# Designing a minibinder for a retrotransposon gag domain protein

The target is the CCHC-type zinc finger, retrotransposon gag domain protein from Anthemideae.

Target sequence: MTRVDFCDVFFTQYFPLAEQQKFEREYHTIRQEDRETTKEFMKRFLMLAGFQRAKAGTQEVQASHFKWGLQEWILDGIVNTKFTDVAQVANAGRNIELLRKRNRENKRNRDGDRIRSAVAPT

Starting binder: SKKKLKKKLKKVKKVKKGYKAFIKDYKEEFKKVFGDDANEPSAKSPFKEFKKIAKKFLRKAVKKILQ

Predicted complex (target, then binder):
């Protein structure tokens, strides 16, 4: 009996189908939360992806799913980039987060010349 | 009966093997994604959370087999 066969026995006979279906729904609907960093989102994503086993697909499929789950202002910066794994997406998203943080700090440090903050357009 | 208990213990052994294989497969995939961060001691490590959930179901499965 191979390692795959033992893993299949654990899932098919003893991991409740209702819990498997719950994790499957959570995986396919997962989205980055407004105050969640991309690294925190990656941690939640990978935990759920582990329970999908083969259903999560290749690293490229998982990377695409993770990318499209990013919140809009991060996704906009990398939407046209194709990634080979989730870690690459997360690194790119972190760069977008850092640039936004620096831009906000630089704008305030330039003598407080503030354009009246518009309500976020989204 | 002793025969019935021996059959139950054989099932427990199989389930534990499946659990260990499941954890090992995830750990290897986790290392590919996290690299050096795979050894991060954080309580929020995705490997620790994954293992906690899987172990909960292992314990439930063992309890059900031995009933």
């Amino acid at each position: 009996m191979t390692r795959v066969d033992f893993c299949d026995v654990f899932f098919t006979q003893y991991f409740p189908l209702a819990e498997q279906q719950k994790f499957e729904r959570e995986y396919h609907t997962i989205r980055q939360e407004d105050r969640e960093t991309t690294k925190e989102f990656m941690k939640r994503f990978l935990m759920l992806a582990g329970f999908q086993r083969a259903k999560a697909g290749t690293q490229e499929v998982q990377a695409s799913h993770f990318k499209w789950g990013l919140q809009e202002w991060i996704l906009d910066g990398i939407v046209n980039t194709k990634f080979t794994d989730v870690a690459q997406v997360a690194n790119a998203g972190r760069n977008i987060e850092l640039l936004r943080k620096r831009n906000r700090e630089n704008k305030r440090n330039r003598d407080g010349d503030r354009i009246r903050s518009a309500v976020a357009p989204t | 009966s002793k025969k019935k208990l021996k059959k139950k213990l054989k099932k427990v052994k199989k389930v534990k093997k499946g659990y260990k294989a499941f954890i090992k497969d995830y750990k290897e995939e986790f290392k590919k994604v996290f690299g050096d961060d795979a050894n991060e001691p954080s309580a929020k490590s995705p490997f620790k959370e994954f293992k906690k959930i899987a172990k909960k179901f292992l314990r439930k499965a063992v309890k059900k087999i031995l009933q």

Every structure and every verdict on binding here is computed, not measured.

## The helices and the target's aromatic face

What happens if the binder takes F to V at position 22, P to Y at 46 and I to Y at 53? Its F22 rests against target C7, F10, F11, F51 and R53, its P46 against target K43, and its I53 against target F23 and F51.

Result: The variant ranks worse than the starting design, which remains the reference, the best design so far. No reliable pose emerges, but valine may be too short for this aromatic patch.

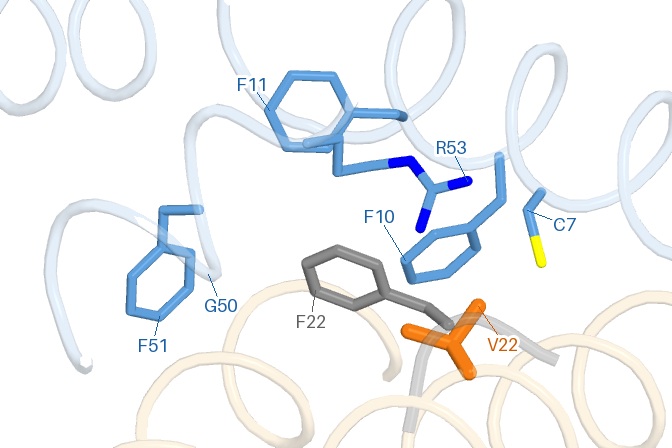
F to V at 22 near target F10, F11 and F51, with the old side chain gray, the new one orange and target residues blue. Throughout, dashed lines are the polar contacts of just the one model drawn; some don't hold up in repeat predictions, and the text doesn't count them.

What about V to W at position 15, V to S at 33 and E to F at 49? The old residues touch, respectively, target F10 and Y14; M42, L46 and A87; and, faintly, M47.

Result: A weaker binder is expected, and its placement is uncertain. Tryptophan may crowd its site, while serine offers little to a nonpolar surface.

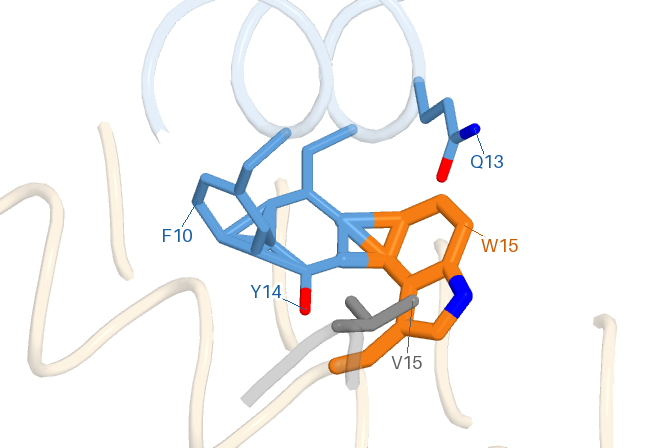
V to W at 15 beside target F10 and Y14.

How do Y to M at position 26, P to Q at 46 and I to W at 53 fare? The tyrosine meets target L46 and G50, the proline target K43, and the isoleucine target F23 and F51.

Result: This design ranks worse. The model cannot place it confidently, so crowding by tryptophan is only a guess.

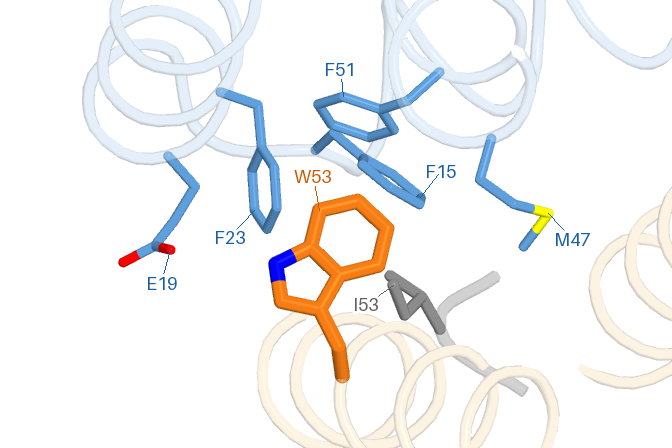
I to W at 53 near target F23 and F51.

Suppose the changes are Y to R at position 26, E to R at 49 and I to M at 53? These positions currently touch target L46 and G50; M47, lightly; and F23 and F51.

Result: Binding is predicted to weaken, with no dependable pose. Extra positive charge on a lysine-rich binder may be unwelcome near target K43 and R44.

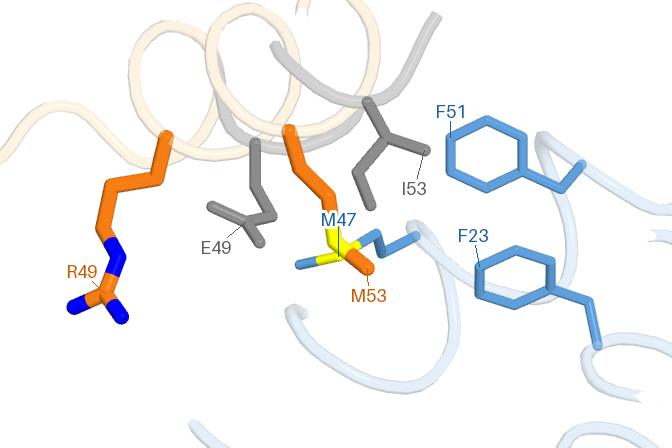
I to M at 53 and E to R at 49, with target F23, M47 and F51.

## The connecting loop and the flanking helices

What follows from Y to Q at position 19, D to N at 37 and F to N at 50? The tyrosine lies against target F10, the loop aspartate forms a salt bridge with target K39, and the phenylalanine covers target G50 and F51.

Result: The design ranks far worse. Its pose is unresolved, but removing aromatic rings and a charge plausibly costs both packing and attraction.

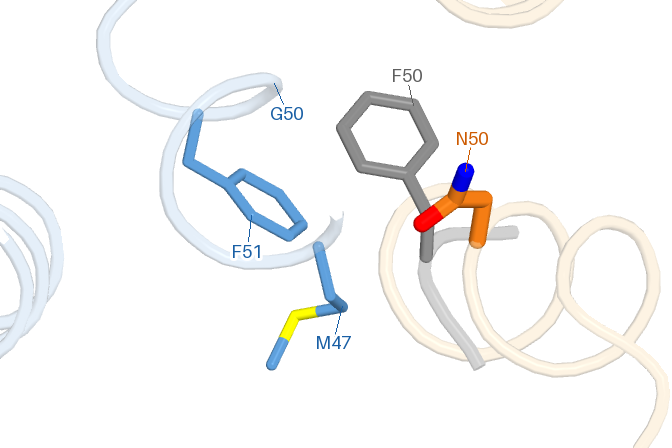
F to N at 50, laid onto the reference pose beside target M47, G50 and F51.

How does the binder respond to V to Y at position 15 and A to T at 21? The valine contacts target F10 and Y14, and the alanine target R3.

Result: It is expected to be a weaker binder. There is no trustworthy pose, though tyrosine may be too bulky here.

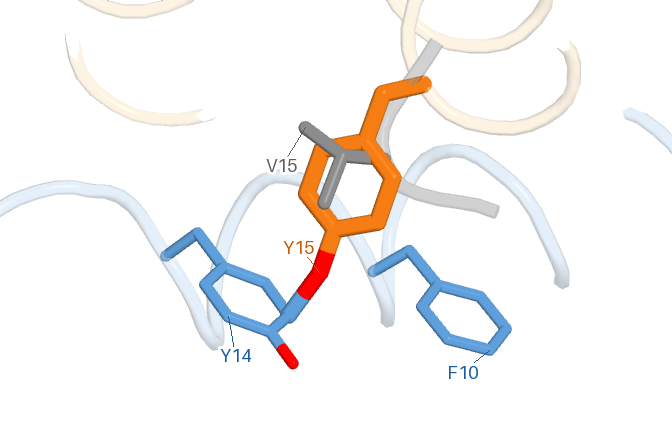
V to Y at 15 beside target F10 and Y14.

What of E to Q at position 40, E to R at 49 and A to R at 61? Binder E40 pairs with target K43, binder E49 grazes target M47, and binder A61 sits against target Y14.

Result: The variant ranks worse and cannot be placed with confidence. Each change makes the binder more positive, which may be the trouble.

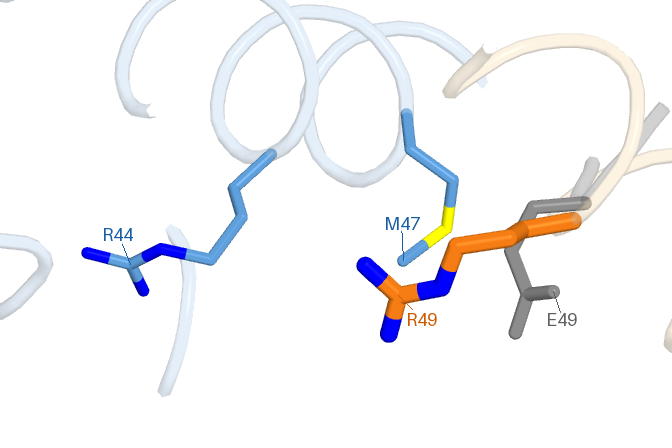
E to R at 49, laid onto the reference pose near target R44 and M47.

And Y to R at position 19 with E to L at 29? The tyrosine leans on target F10, while the glutamate just reaches target Q59.

Result: Weaker binding is predicted. Without a clear pose, lost ring packing is only a possible cause.

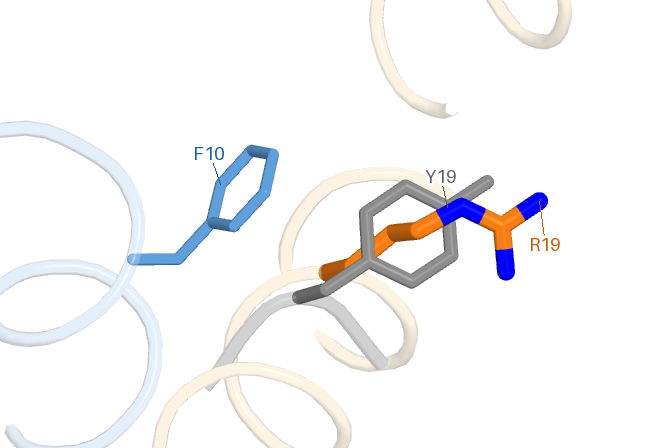
Y to R at 19 beside target F10.

## Around target G50 and the edges of the aromatic face

What comes of Y to H at position 26 and F to I at 57? The tyrosine touches target L46 and G50, and the phenylalanine target F15, P16 and E19.

Result: The ranking is about the same, and the reference stays. The histidine hydrogen-bonds to the backbone of target G50, and binder A54 meets target F51. These gains may offset losses: the isoleucine keeps only target F15, and binder D37 loses its salt bridge.

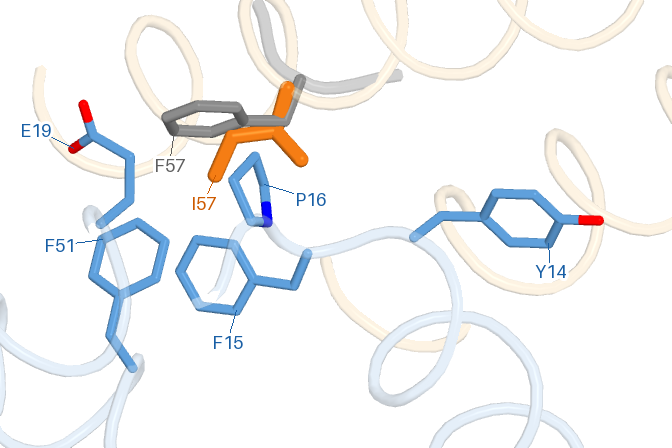
F to I at 57 near target F15, P16 and E19.

Where do A to I at position 21, Y to Q at 26 and K to R at 32 lead? The old residues contact target R3; L46 and G50; and, marginally, Q59.

Result: This design ranks far better and becomes the reference. The isoleucine spans target R3, F6 and C7, the arginine forms a salt bridge with target D85, and the glutamine only brushes target G50. Binder F30, A54 and F57 gain contacts with target L46, F51 and F23, respectively. Broader nonpolar packing probably helps, though no single change can be credited.

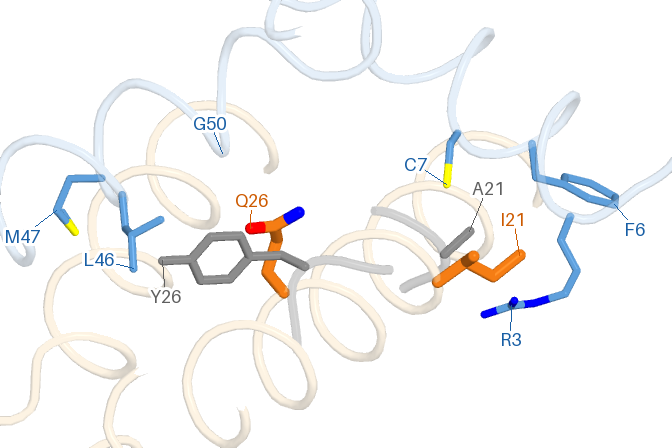
A to I at 21 and Y to Q at 26, with target R3, F6, C7 and G50.

What do E to R at position 49 and I to V at 65 do? In the new reference, the glutamate lies against target M47 and the isoleucine against target Y14.

Result: The pair ranks worse. Both positions keep their partners, so the contacts do not explain it.

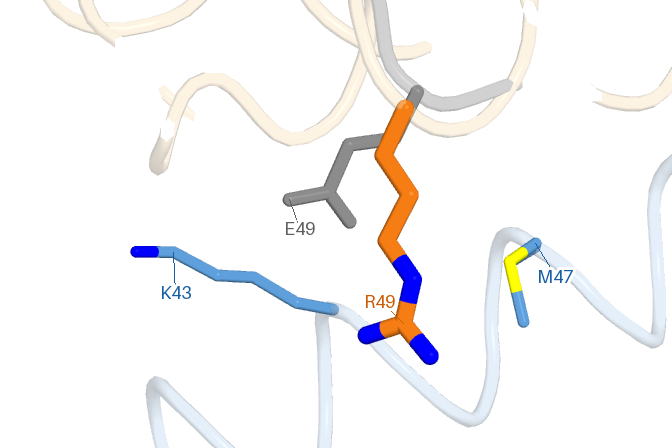
E to R at 49 near target K43 and M47.

## The first helix, from target F10 to M42 and L46

How about Y to F at position 19 and F to V at 34? The tyrosine contacts target F10, and the phenylalanine target M42, K43 and L46.

Result: The ranking hardly moves, and neither change is kept. Binder F19 still meets target F10, suggesting that the hydroxyl is dispensable. The valine only skims target M42 and L46, a loss perhaps balanced by a salt bridge between binder E40 and target K43.

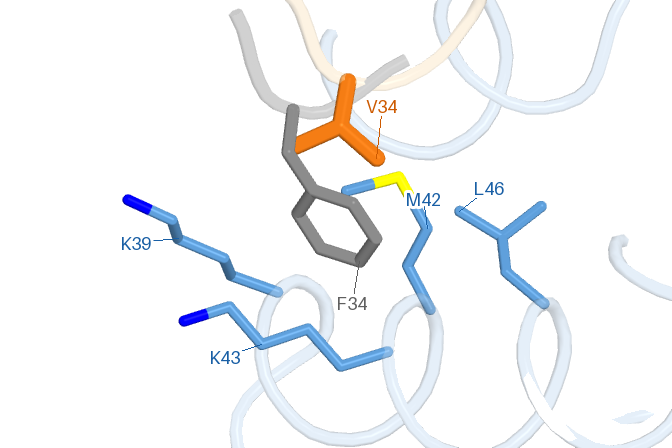
F to V at 34 near target M42, K43 and L46.

What if the round brings V to Y at position 15, F to I at 22 and D to Y at 37? The old residues touch target F10 and Y14; F10, F11, G50, F51 and R53; and, barely, K39.

Result: A weaker binder is expected. Binder Y37 spreads over target K39, M42, A90, N91 and R94, but positions 15, 22 and 58 all lose target F10. The new loop contacts apparently cannot repay thinner packing on the aromatic face.

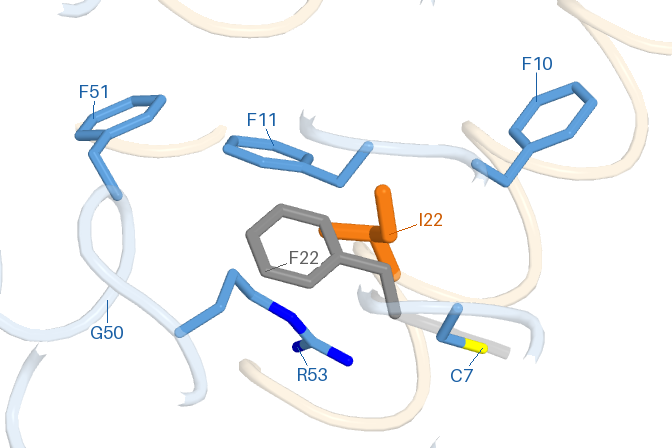
F to I at 22 near target F10, F11 and F51.

What is the effect of V to M at position 33, F to L at 34 and P to E at 46? The valine and phenylalanine share target M42 and L46, and the phenylalanine and proline share target K43.

Result: The variant ranks better and takes over as the reference. The methionine reaches target L46, D85 and V86, the leucine holds target M42 and K43, and the glutamate lies along target K43 and R44. Binder Q26 gains a hydrogen bond to the backbone of target L46, and binder E40 pairs with target K43. Longer reach and complementary charge may both contribute.

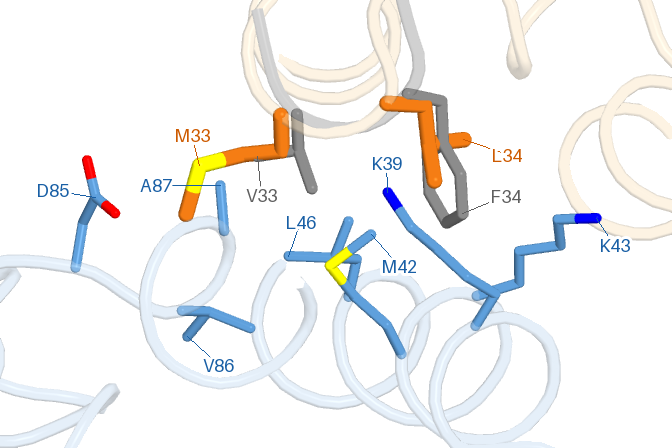
V to M at 33 and F to L at 34, with target M42, L46 and V86.

## Around target Y14 and F51

What happens with V to L at position 15, F to R at 50 and A to V at 61? The valine and alanine touch target Y14, while the phenylalanine covers target M47, G50 and F51.

Result: Predicted binding is far weaker, with no reliable pose. As with asparagine earlier, a polar side chain at 50 probably suits this nonpolar patch poorly.

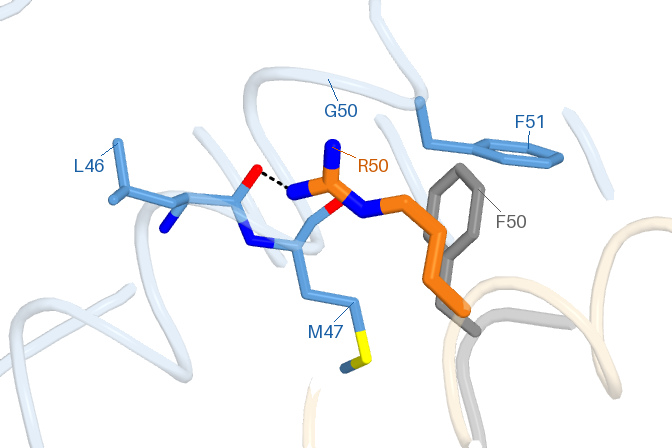
F to R at 50 near target M47, G50 and F51.

How do K to Y at position 11, R to Y at 32 and A to L at 61 compare? The lysine grazes target Y14, the arginine now grazes target Q59, and the alanine rests on target Y14.

Result: They rank far worse. Binder Y11 contacts target F10 and hydrogen-bonds to target Y14, which the leucine also touches, while binder Y32 scarcely reaches target D85. Binder V15, K17 and Y19 lose their aromatic partners, suggesting that added bulk displaces existing packing.

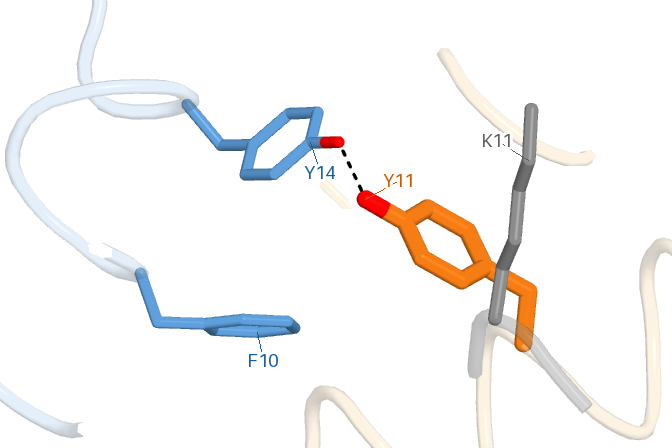
K to Y at 11 beside target F10 and Y14.

## The loop and the middle of the first helix

What about K to M at position 17, D to L at 37 and E to S at 40? The lysine lies on target F6, the aspartate forms salt bridges with target K39 and R94, and the glutamate pairs with target K43.

Result: A far weaker binder is expected. The methionine keeps target F6, the leucine meets target K39, and the serine hardly reaches target K43. Stripping these acids from a loop that faces positive residues is the likely cost.

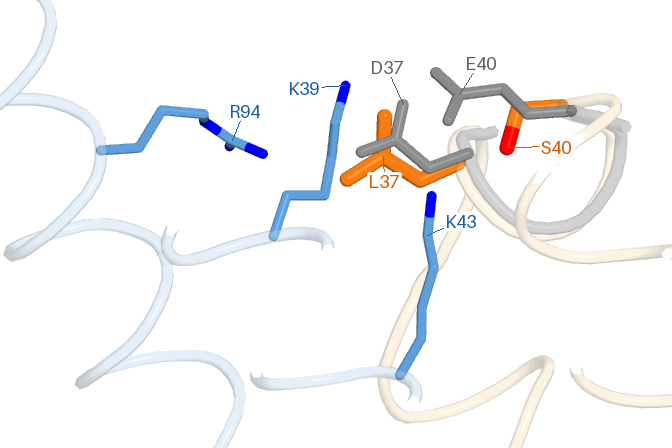
D to L at 37 and E to S at 40, with target K39, K43 and R94.

And if F to M at position 22 accompanies E to S at 40? The phenylalanine touches target F10, F11, G50, F51 and R53, and the glutamate pairs with target K43.

Result: This combination ranks better and becomes the reference. The methionine keeps target F10, F11 and F51, perhaps because its flexible chain fits where branched valine and isoleucine do not. The serine hydrogen-bonds to target K43, and binder D37 shifts its salt bridge there from target K39, so serine seems acceptable while that aspartate remains.

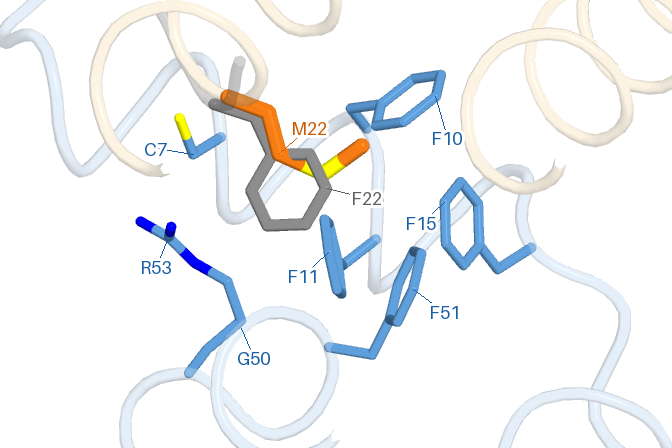
F to M at 22 among target F10, F11 and F51.

## The whole interface

The best design overall, ranking far better than the start, is: SKKKLKKKLKKVKKVKKGYKIMIKDQKEEFKRMLGDDANSPSAKSEFKEFKKIAKKFLRKAVKKILQ

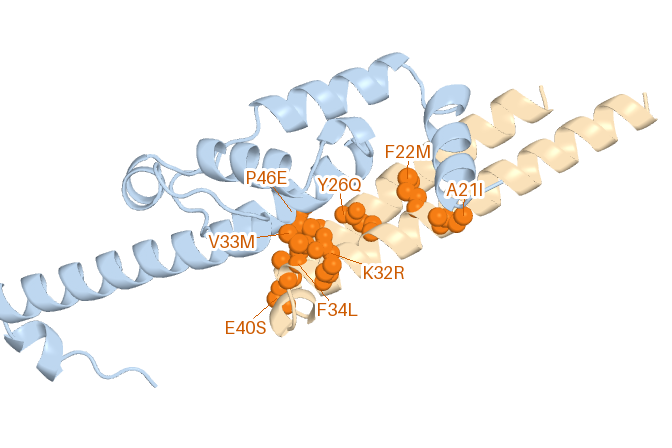
The final complex, with the target pale blue, the binder pale orange and side chains that differ from the start as orange spheres.

What does this target want from a binder? Changes always come in groups here, so each preference is an inference.

The predictions favor nonpolar side chains along the aromatic face: binder I21 against target F6 and C7, methionine or phenylalanine at 22 against target F10, F11 and F51, an aromatic ring at 19, and binder F50 over target M47, G50 and F51. Binder M33 and L34 cover target M42 and L46, and binder Q26 adds a hydrogen bond to the target's backbone. Facing the positive patch around target K43, the predictions favor acids at binder positions 37 and 46, with serine or glutamate at 40.

They disfavor polar replacements at binder position 50, loss of the acid at 37, valine or isoleucine at 22, and arginine at 49. They also favor keeping binder V15, I53 and A61, since every design with a longer or bulkier side chain at one of those positions ranks worse.